Side-chain changes in a minibinder against serine acetyltransferase

The target was a bacterial serine acetyltransferase.

Target sequence: MSQCFNAINKYRRAHWLYEHKFRSLARIYEMWIYLIHNSFIPPECEIGEGTTFGYKGIGVVVHKRAKIGKNCVIAQGVTIGGRGGHYDVPEIGDNCYIGAGAKVLGPITLGDNVVVGANAVMTKSAPSNTVWAGVPARLIRSSACVVATSDDAVINEI

Starting minibinder: IRRLISSLGSRSSISSLIKFKDYLQRYINKALDNGKTDDETKVFAFVYLLIVEIIIILTGSDLTDEEIKTIERIQKILEK

The predicted pose of the binder on its target:
């Protein structure tokens, strides 16, 4: 039952409502996410199945045009947003781990199986199967198997 | 928001929310018993889930066994 309170579940309901033209109720759910989780997760954004938020989705911000793939973990305090002067916003592939407090900003693409370390600031696109950390984020490791096949989806190596 | 929560927290308002929750609960379970999983049933289910969470926040109560069963039924139709 505690998983029922994750912001991802409220987002899924809001997204369904938005796509089926129940937009007023979708906006109420968006407001409810804000009040309960202190998060901005608009119904318009695309979040693939199996993706979830760490710590119920506390303090997460996602741009309305952002795209997040399947089976990702988005930790608490993450921002996925645009940059001034750019229309395009982040697109994140499948099986990514975005560490607590990380920022994914601007018109960038993260491939599949990307790990972003806690509090890292991503301002450049990342190829699949890479690990990034720091401010600004820098490539730490390139590995085909870091996230995609591990039972330990939460990476402690960063 | 505190003023809104305080207004909803009066005994009369909480009683009204519980009655509405009970109505939605009965409606949803009846619809699901008949195999009805249309958009209307889903909308009512989403309103039900919202109201249940509001009641828990206002009263500090745990979910009842019937609420848990209803929520689990709703979750199954949303995963399809």
């Amino acid at each position: 039952m505690s998983q029922c309170f994750n912001a991802i579940n409220k987002y899924r309901r809001a997204h369904w409502l938005y796509e089926h033209k129940f937009r007023s109720l979708a906006r109420i759910y968006e407001m409810w996410i804000y009040l309960i989780h202190n998060s901005f997760i608009p119904p318009e954004c695309e979040i693939g199945e199996g993706t979830t938020f760490g710590y119920k989705g506390i303090g997460v911000v996602v741009h309305k045009r952002a795209k997040i793939g399947k089976n990702c973990v988005i930790a608490q305090g993450v921002t996925i947003g645009g940059r001034g002067g750019h229309y395009d916003v982040p697109e994140i592939g499948d099986n990514c781990y975005i560490g607590a407090g990380a920022k994914v900003l601007g018109p960038i693409t993260l491939g599949d199986n990307v790990v972003v370390g806690a509090n890292a600031v991503m301002t450049k696109s990342a190829p699949s199967n890479t690990v990034w950390a720091g401010v600004p984020a820098r490539l730490i490791r390139s590995s085909a198997c870091v996230v995609a096949t591990s039972d330990d989806a939460v990476i402690n190596e960063i | 928001i505190r003023r809104l929560i305080s207004s909803l927290g009066s005994r009369s308002s909480i009683s009204s929310l519980i009655k509405f929750k009970d109505y939605l609960q009965r409606y949803i379970n009846k619809a699901l018993d008949n195999g009805k999983t249309d958009d209307e049933t889903k909308v009512f289910a989403f309103v039900y889930l919202l109201i249940v969470e509001i009641i828990i926040i206002l009263t500090g109560s745990d979910l009842t066994d019937e609420e848990i069963k209803t929520i689990e039924r709703i979750q199954k139709i949303l995963e399809k």

All structures and binding effects described here were predicted by computation, and none was measured experimentally.

1. The first candidate, p.Asp39Ser/p.Lys42Leu, altered two residues in the binder's third helix, both resting against target Trp16. It was far inferior by the score to the parent (the best design so far, here the starting one). Leu42 still reached Trp16, but Ser39 made no lasting contact, and binder Leu63 lost target Met1. Poorer cover of the tryptophan may have contributed.

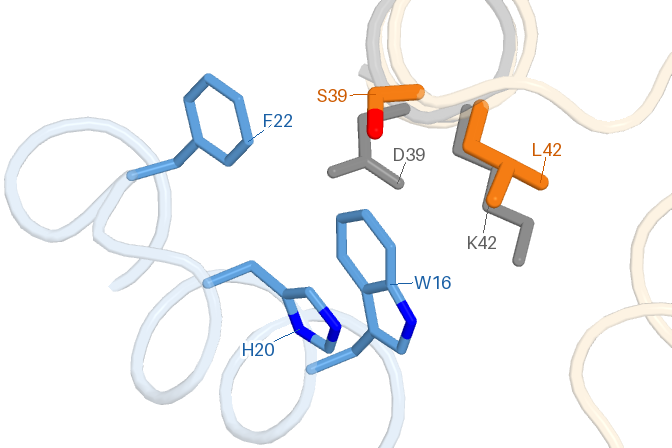
The p.Asp39Ser/p.Lys42Leu site near target Trp16, His20 and Phe22, with old side chains gray, new ones orange and target residues blue. In every panel, a dashed line is a polar contact in that particular model; a bond that most other predictions lack is treated as absent in the text.

2. In p.Glu53Asp/p.Ile54Ala, two residues of the same helix were shortened. Both had touched target Trp32; Glu53 also hydrogen-bonded to it, met Phe5 and formed a salt bridge with Lys10. The pair was expected to hurt binding greatly. Asp53 kept the Trp32 contacts but lost Lys10 and Phe5, while Ala54 only grazed Trp32, suggesting insufficient reach.

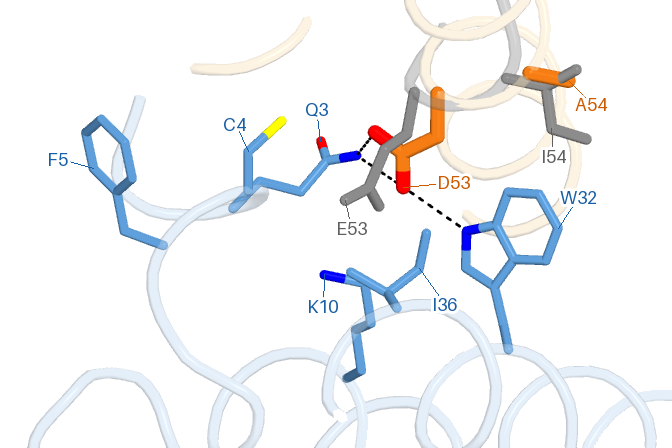
The p.Glu53Asp/p.Ile54Ala site with target Phe5, Lys10, Trp32 and Ile36.

3. The changes p.Lys42Arg/p.Glu53Lys replaced the lysine beside target Trp16 and the glutamate paired with target Lys10. By the score, this candidate was far inferior. It could not be placed reliably on the target. Repulsion between Lys53 and Lys10 was a plausible cause, although Arg42 was not tested alone.

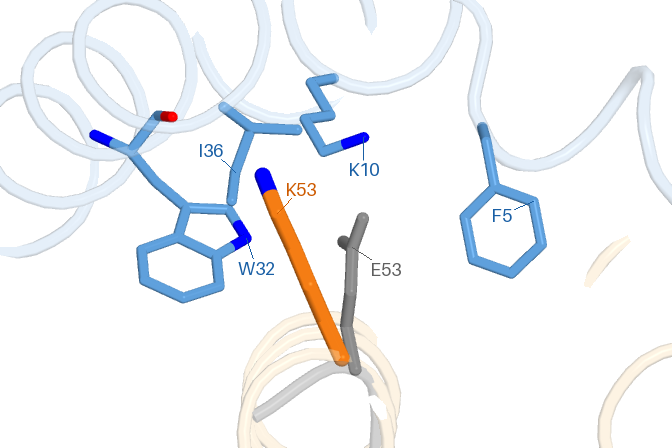
The p.Glu53Lys change, overlaid on the parent's pose, with target Phe5, Lys10 and Trp32.

4. Next, p.Phe46Ile/p.Glu53Tyr combined another replacement of Glu53 with one of Phe46, a third-helix residue that lay against target Arg13, Trp16, Leu17 and Tyr29 and made a backbone hydrogen bond to Tyr29. The result was much inferior by the score, with no dependable binding mode. Losing the ring, the charge or both could have been responsible.

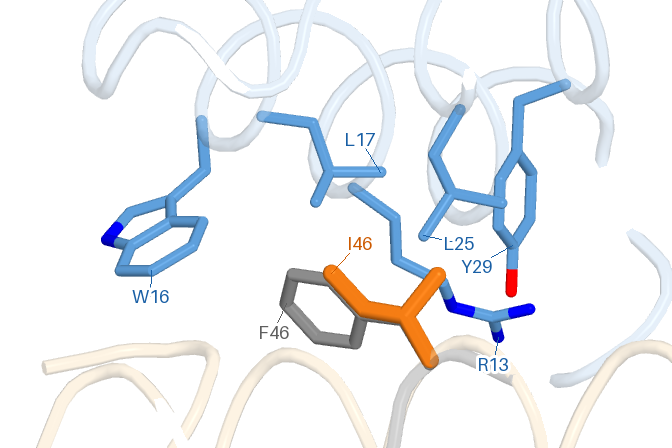
The p.Phe46Ile change, overlaid on the parent's pose, with target Arg13, Trp16, Leu17 and Tyr29.

5. With p.Val43Gly, the third helix gave up a side chain that touched target Trp16 and Phe22. This was expected to hurt severely, and the binder's placement became uncertain. Glycine probably left a gap between the aromatic rings and may also have loosened the helix.

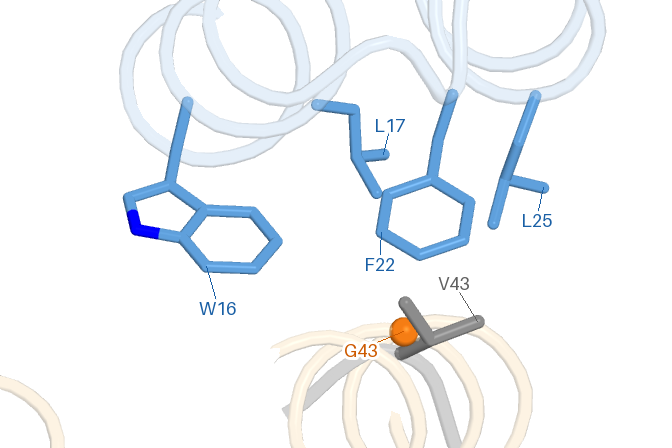
The p.Val43Gly site with target Trp16, Leu17, Phe22 and Leu25.

6. The candidate p.Gly9Phe/p.Ile57Phe changed a loop glycine with no stable target contact and a third-helix isoleucine touching target Trp32. It was superior by the score and became the parent. Phe57 spanned Trp32 and Ile36, whereas Phe9 stayed out of the interface. Binder Leu50 also gained target Tyr29, and Glu53 added a salt bridge to Arg13. Wider hydrophobic coverage by Phe57 was a reasonable explanation, but neither change was isolated.

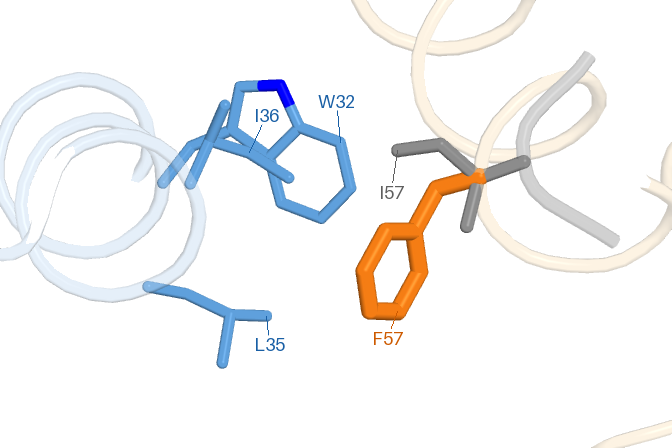
The p.Ile57Phe site with target Trp32, Leu35 and Ile36.

7. In p.Val47Thr/p.Glu53Lys, the residues replaced were a third-helix valine against target Leu25 and the glutamate now bridging target Lys10 and Arg13. A large loss of binding was expected, and no reliable complex emerged. Lysine presumably clashed with both positive charges, while threonine's hydroxyl may have suited the nonpolar Leu25 poorly.

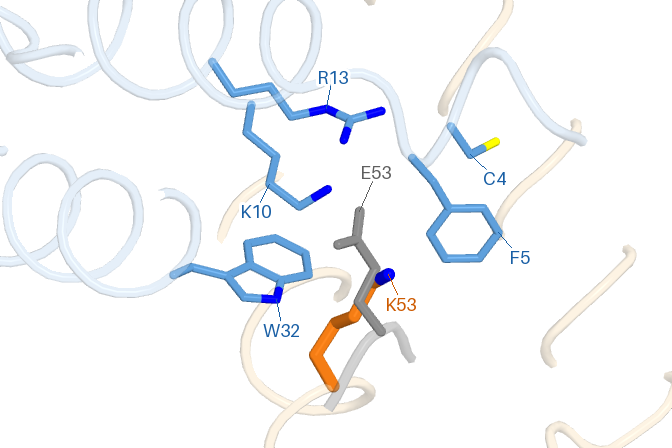
The p.Glu53Lys site with target Phe5, Lys10, Arg13 and Trp32.

8. The change p.Ile54Met exchanged a branched side chain on target Trp32 for a flexible one. The score was essentially level with that of the parent, which was retained. Methionine kept the contact, so either hydrophobic shape appeared adequate.

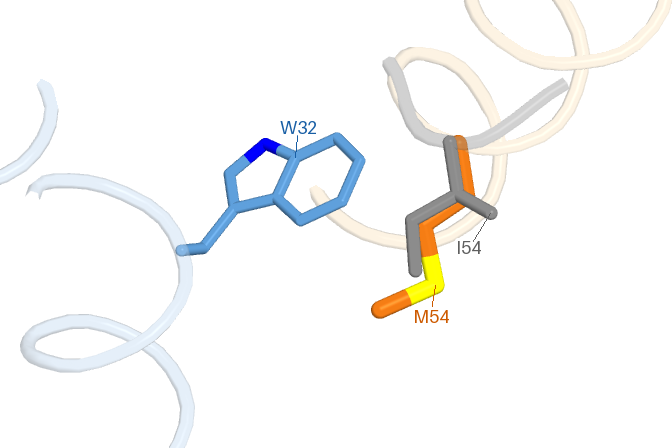
The p.Ile54Met site with target Trp32.

9. On its own, p.Glu53His replaced the acid that engaged target Lys10, Arg13 and Trp32. The candidate was far inferior by the score and had no well-defined position on the target. Largely neutral histidine probably could not replace the salt bridges. Together with the shorter aspartate, this suggested that both charge and reach mattered.

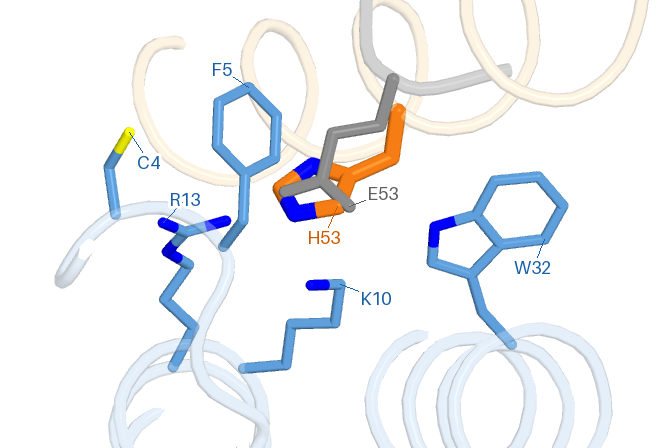
The p.Glu53His change, overlaid on the parent's pose, with target Lys10, Arg13 and Trp32.

10. A methylene group was added by p.Val47Ile to the residue facing target Leu25. This was expected neither to help nor to hurt appreciably, and it was not carried forward. Isoleucine touched the same leucine, apparently finding no further partner for its extra bulk.

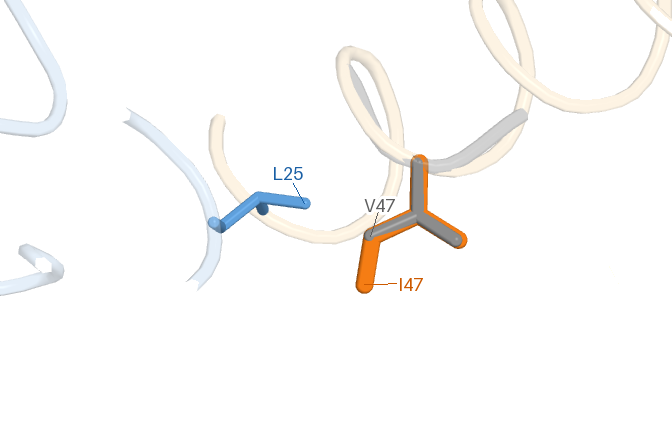
The p.Val47Ile site with target Leu25.

11. Through p.Phe46Lys, a charged chain replaced the ring lying among target Arg13, Trp16, Leu17 and Tyr29. The expectation was that it would hurt badly. No trustworthy arrangement was found, probably because lysine offered little flat surface and brought positive charge close to Arg13.

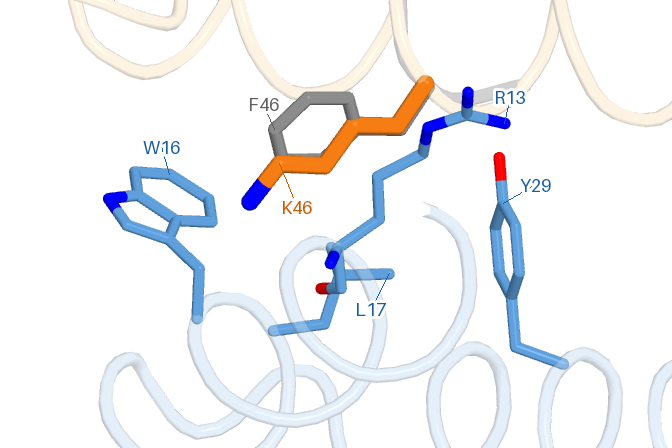
The p.Phe46Lys change, overlaid on the parent's pose, with target Arg13, Trp16, Leu17 and Tyr29.

12. The pair p.Lys42Met/p.Phe46Glu altered the same ring and the lysine that shared target Trp16 with it. Scoring showed it to be far inferior, and its placement was unresolved. Although glutamate could in principle pair with Arg13, the site seemed to prefer an aromatic ring to either charge. The part played by Met42 remained unknown.

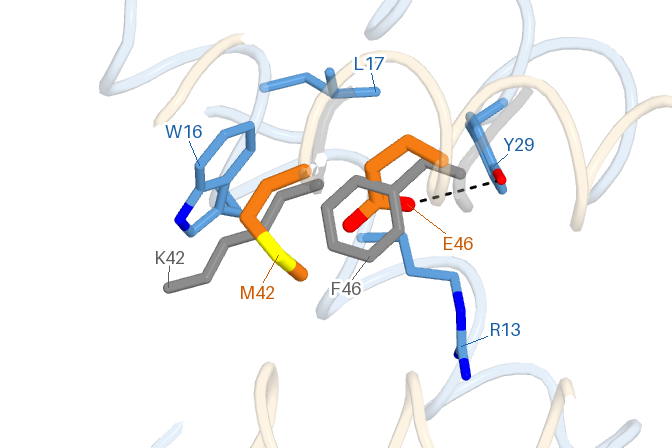
The p.Lys42Met/p.Phe46Glu site with target Arg13, Trp16, Leu17 and Tyr29.

13. With p.Phe46Tyr, a hydroxyl was added to the ring contacting target Arg13, Trp16, Leu17 and Tyr29. The change was expected to help, and this candidate became the parent. Tyr46 preserved those contacts and the backbone hydrogen bond, while the Arg13 salt bridge passed from binder Glu53 to Glu79, in the terminal loop. Keeping the ring probably preserved the fit, but no new hydroxyl bond explained the gain.

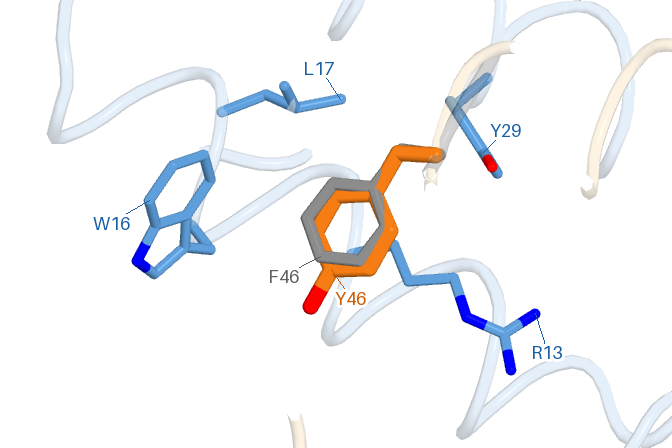
The p.Phe46Tyr site with target Arg13, Trp16, Leu17 and Tyr29.

14. In the binder's first helix, p.Ile5Val trimmed a residue with no persistent target contact. Candidate and parent were comparable by the score, so Ile5 stayed. Valine likewise remained clear of the target, which probably accounted for the indifference.

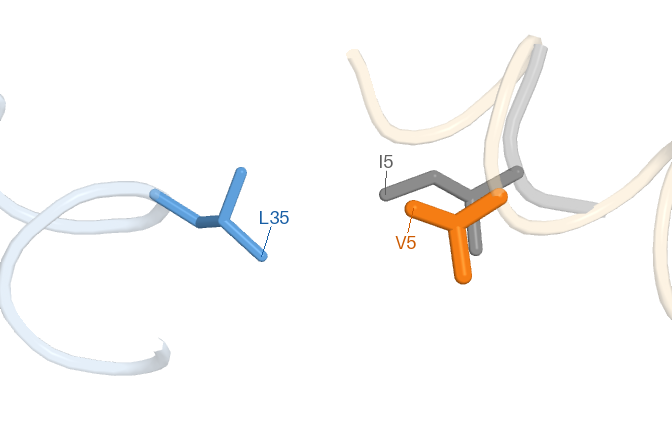
The p.Ile5Val site with target Leu35.

15. The combination p.Val47Ala/p.Ile54Met changed the residues resting on target Leu25 and Trp32, respectively. It was inferior by the score. Met54 still met Trp32, but Ala47 scarcely reached Leu25 and the Glu79 salt bridge disappeared. New contacts from binder Val43 to Leu17 and Leu50 to Ile28 did not compensate. Since Met54 alone had been neutral in the previous parent, the smaller Ala47 was the likelier cause.

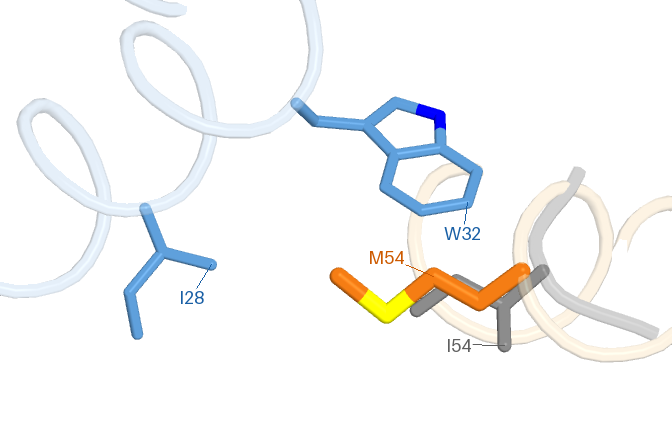
The p.Ile54Met site with target Ile28 and Trp32.

16. The change p.Leu63Ala shortened a loop residue that touched target Phe5 in this parent. Little effect on binding was expected, and the parent was kept. Alanine lost the contact, implying that it had contributed little.

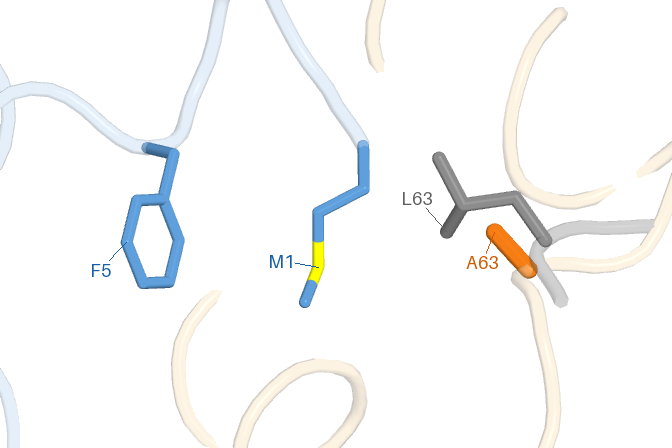
The p.Leu63Ala site with target Met1 and Phe5.

17. In p.Val43Ala, two methyl groups were removed from the residue against target Trp16 and Phe22. By the score, the candidate was greatly inferior. Ala43 retained Phe22 but no longer reached Trp16. Because alanine favors helices, this pointed to lost packing, rather than flexibility alone, as the problem shared with glycine.

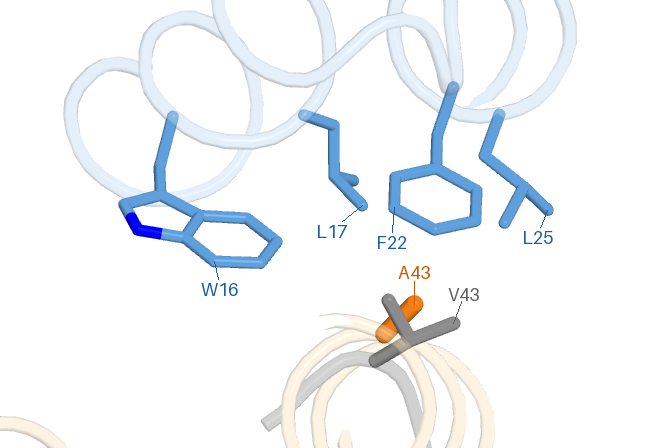
The p.Val43Ala site with target Trp16, Leu17, Phe22 and Leu25.

18. Both residues changed in p.Leu49Ala/p.Glu79Lys had engaged target Arg13, the third-helix leucine by packing and the loop glutamate by a salt bridge. The pair was expected to hurt. Ala49 still touched Arg13, but Lys79 made no lasting contact. Binder Glu53 regained its bridge to Arg13, Gln75 hydrogen-bonded to target Asn9, and Leu78 met target Arg12. These gains apparently did not offset the charge reversal, the smaller side chain or both.

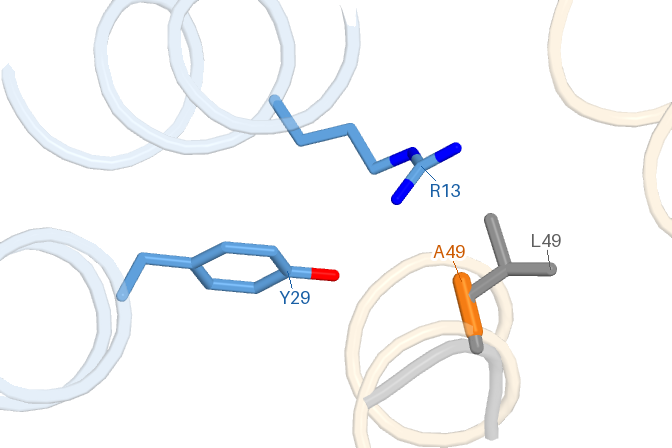
The p.Leu49Ala site with target Arg13 and Tyr29.

The best design was candidate 13, carrying p.Gly9Phe/p.Phe46Tyr/p.Ile57Phe. It was far superior to the start by the score, and its interface was predicted with confidence.

Final minibinder: IRRLISSLFSRSSISSLIKFKDYLQRYINKALDNGKTDDETKVFAYVYLLIVEIIIFLTGSDLTDEEIKTIERIQKILEK

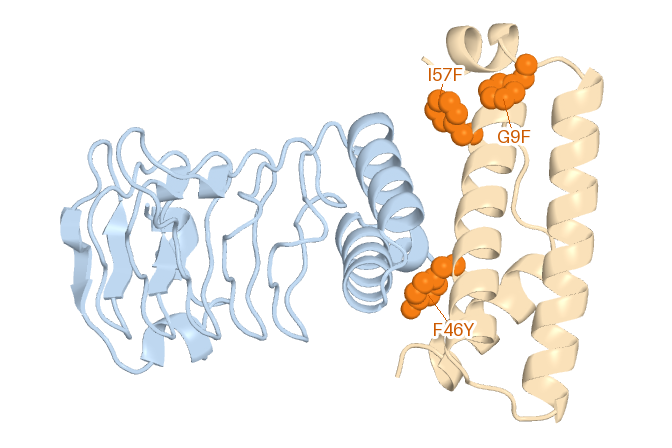
The whole final complex, with the target pale blue, the binder pale orange and the side chains changed by p.Gly9Phe/p.Phe46Tyr/p.Ile57Phe as orange spheres.

Overall, the predictions favored a binder whose third helix covered the target's Trp16 and Trp32 while offering negative charge to Lys10 and Arg13. They favored an aromatic ring at binder position 46, tyrosine above phenylalanine; valine's bulk at 43, against Trp16 and Phe22; and glutamate at 53, long enough to engage both Lys10 and Trp32. Valine or isoleucine suited position 47, and isoleucine or methionine suited 54, with Leu50 and Phe57 completing the cover of Trp32. Support for Phe57, and for keeping Asp39, Lys42, Leu49 and Glu79, came only from paired changes, while positions 5 and 63 tolerated trimming. The predictions argued against shrinking positions 43 or 47, putting a charge in place of the ring at 46, and shortening, neutralizing or reversing the acid at 53.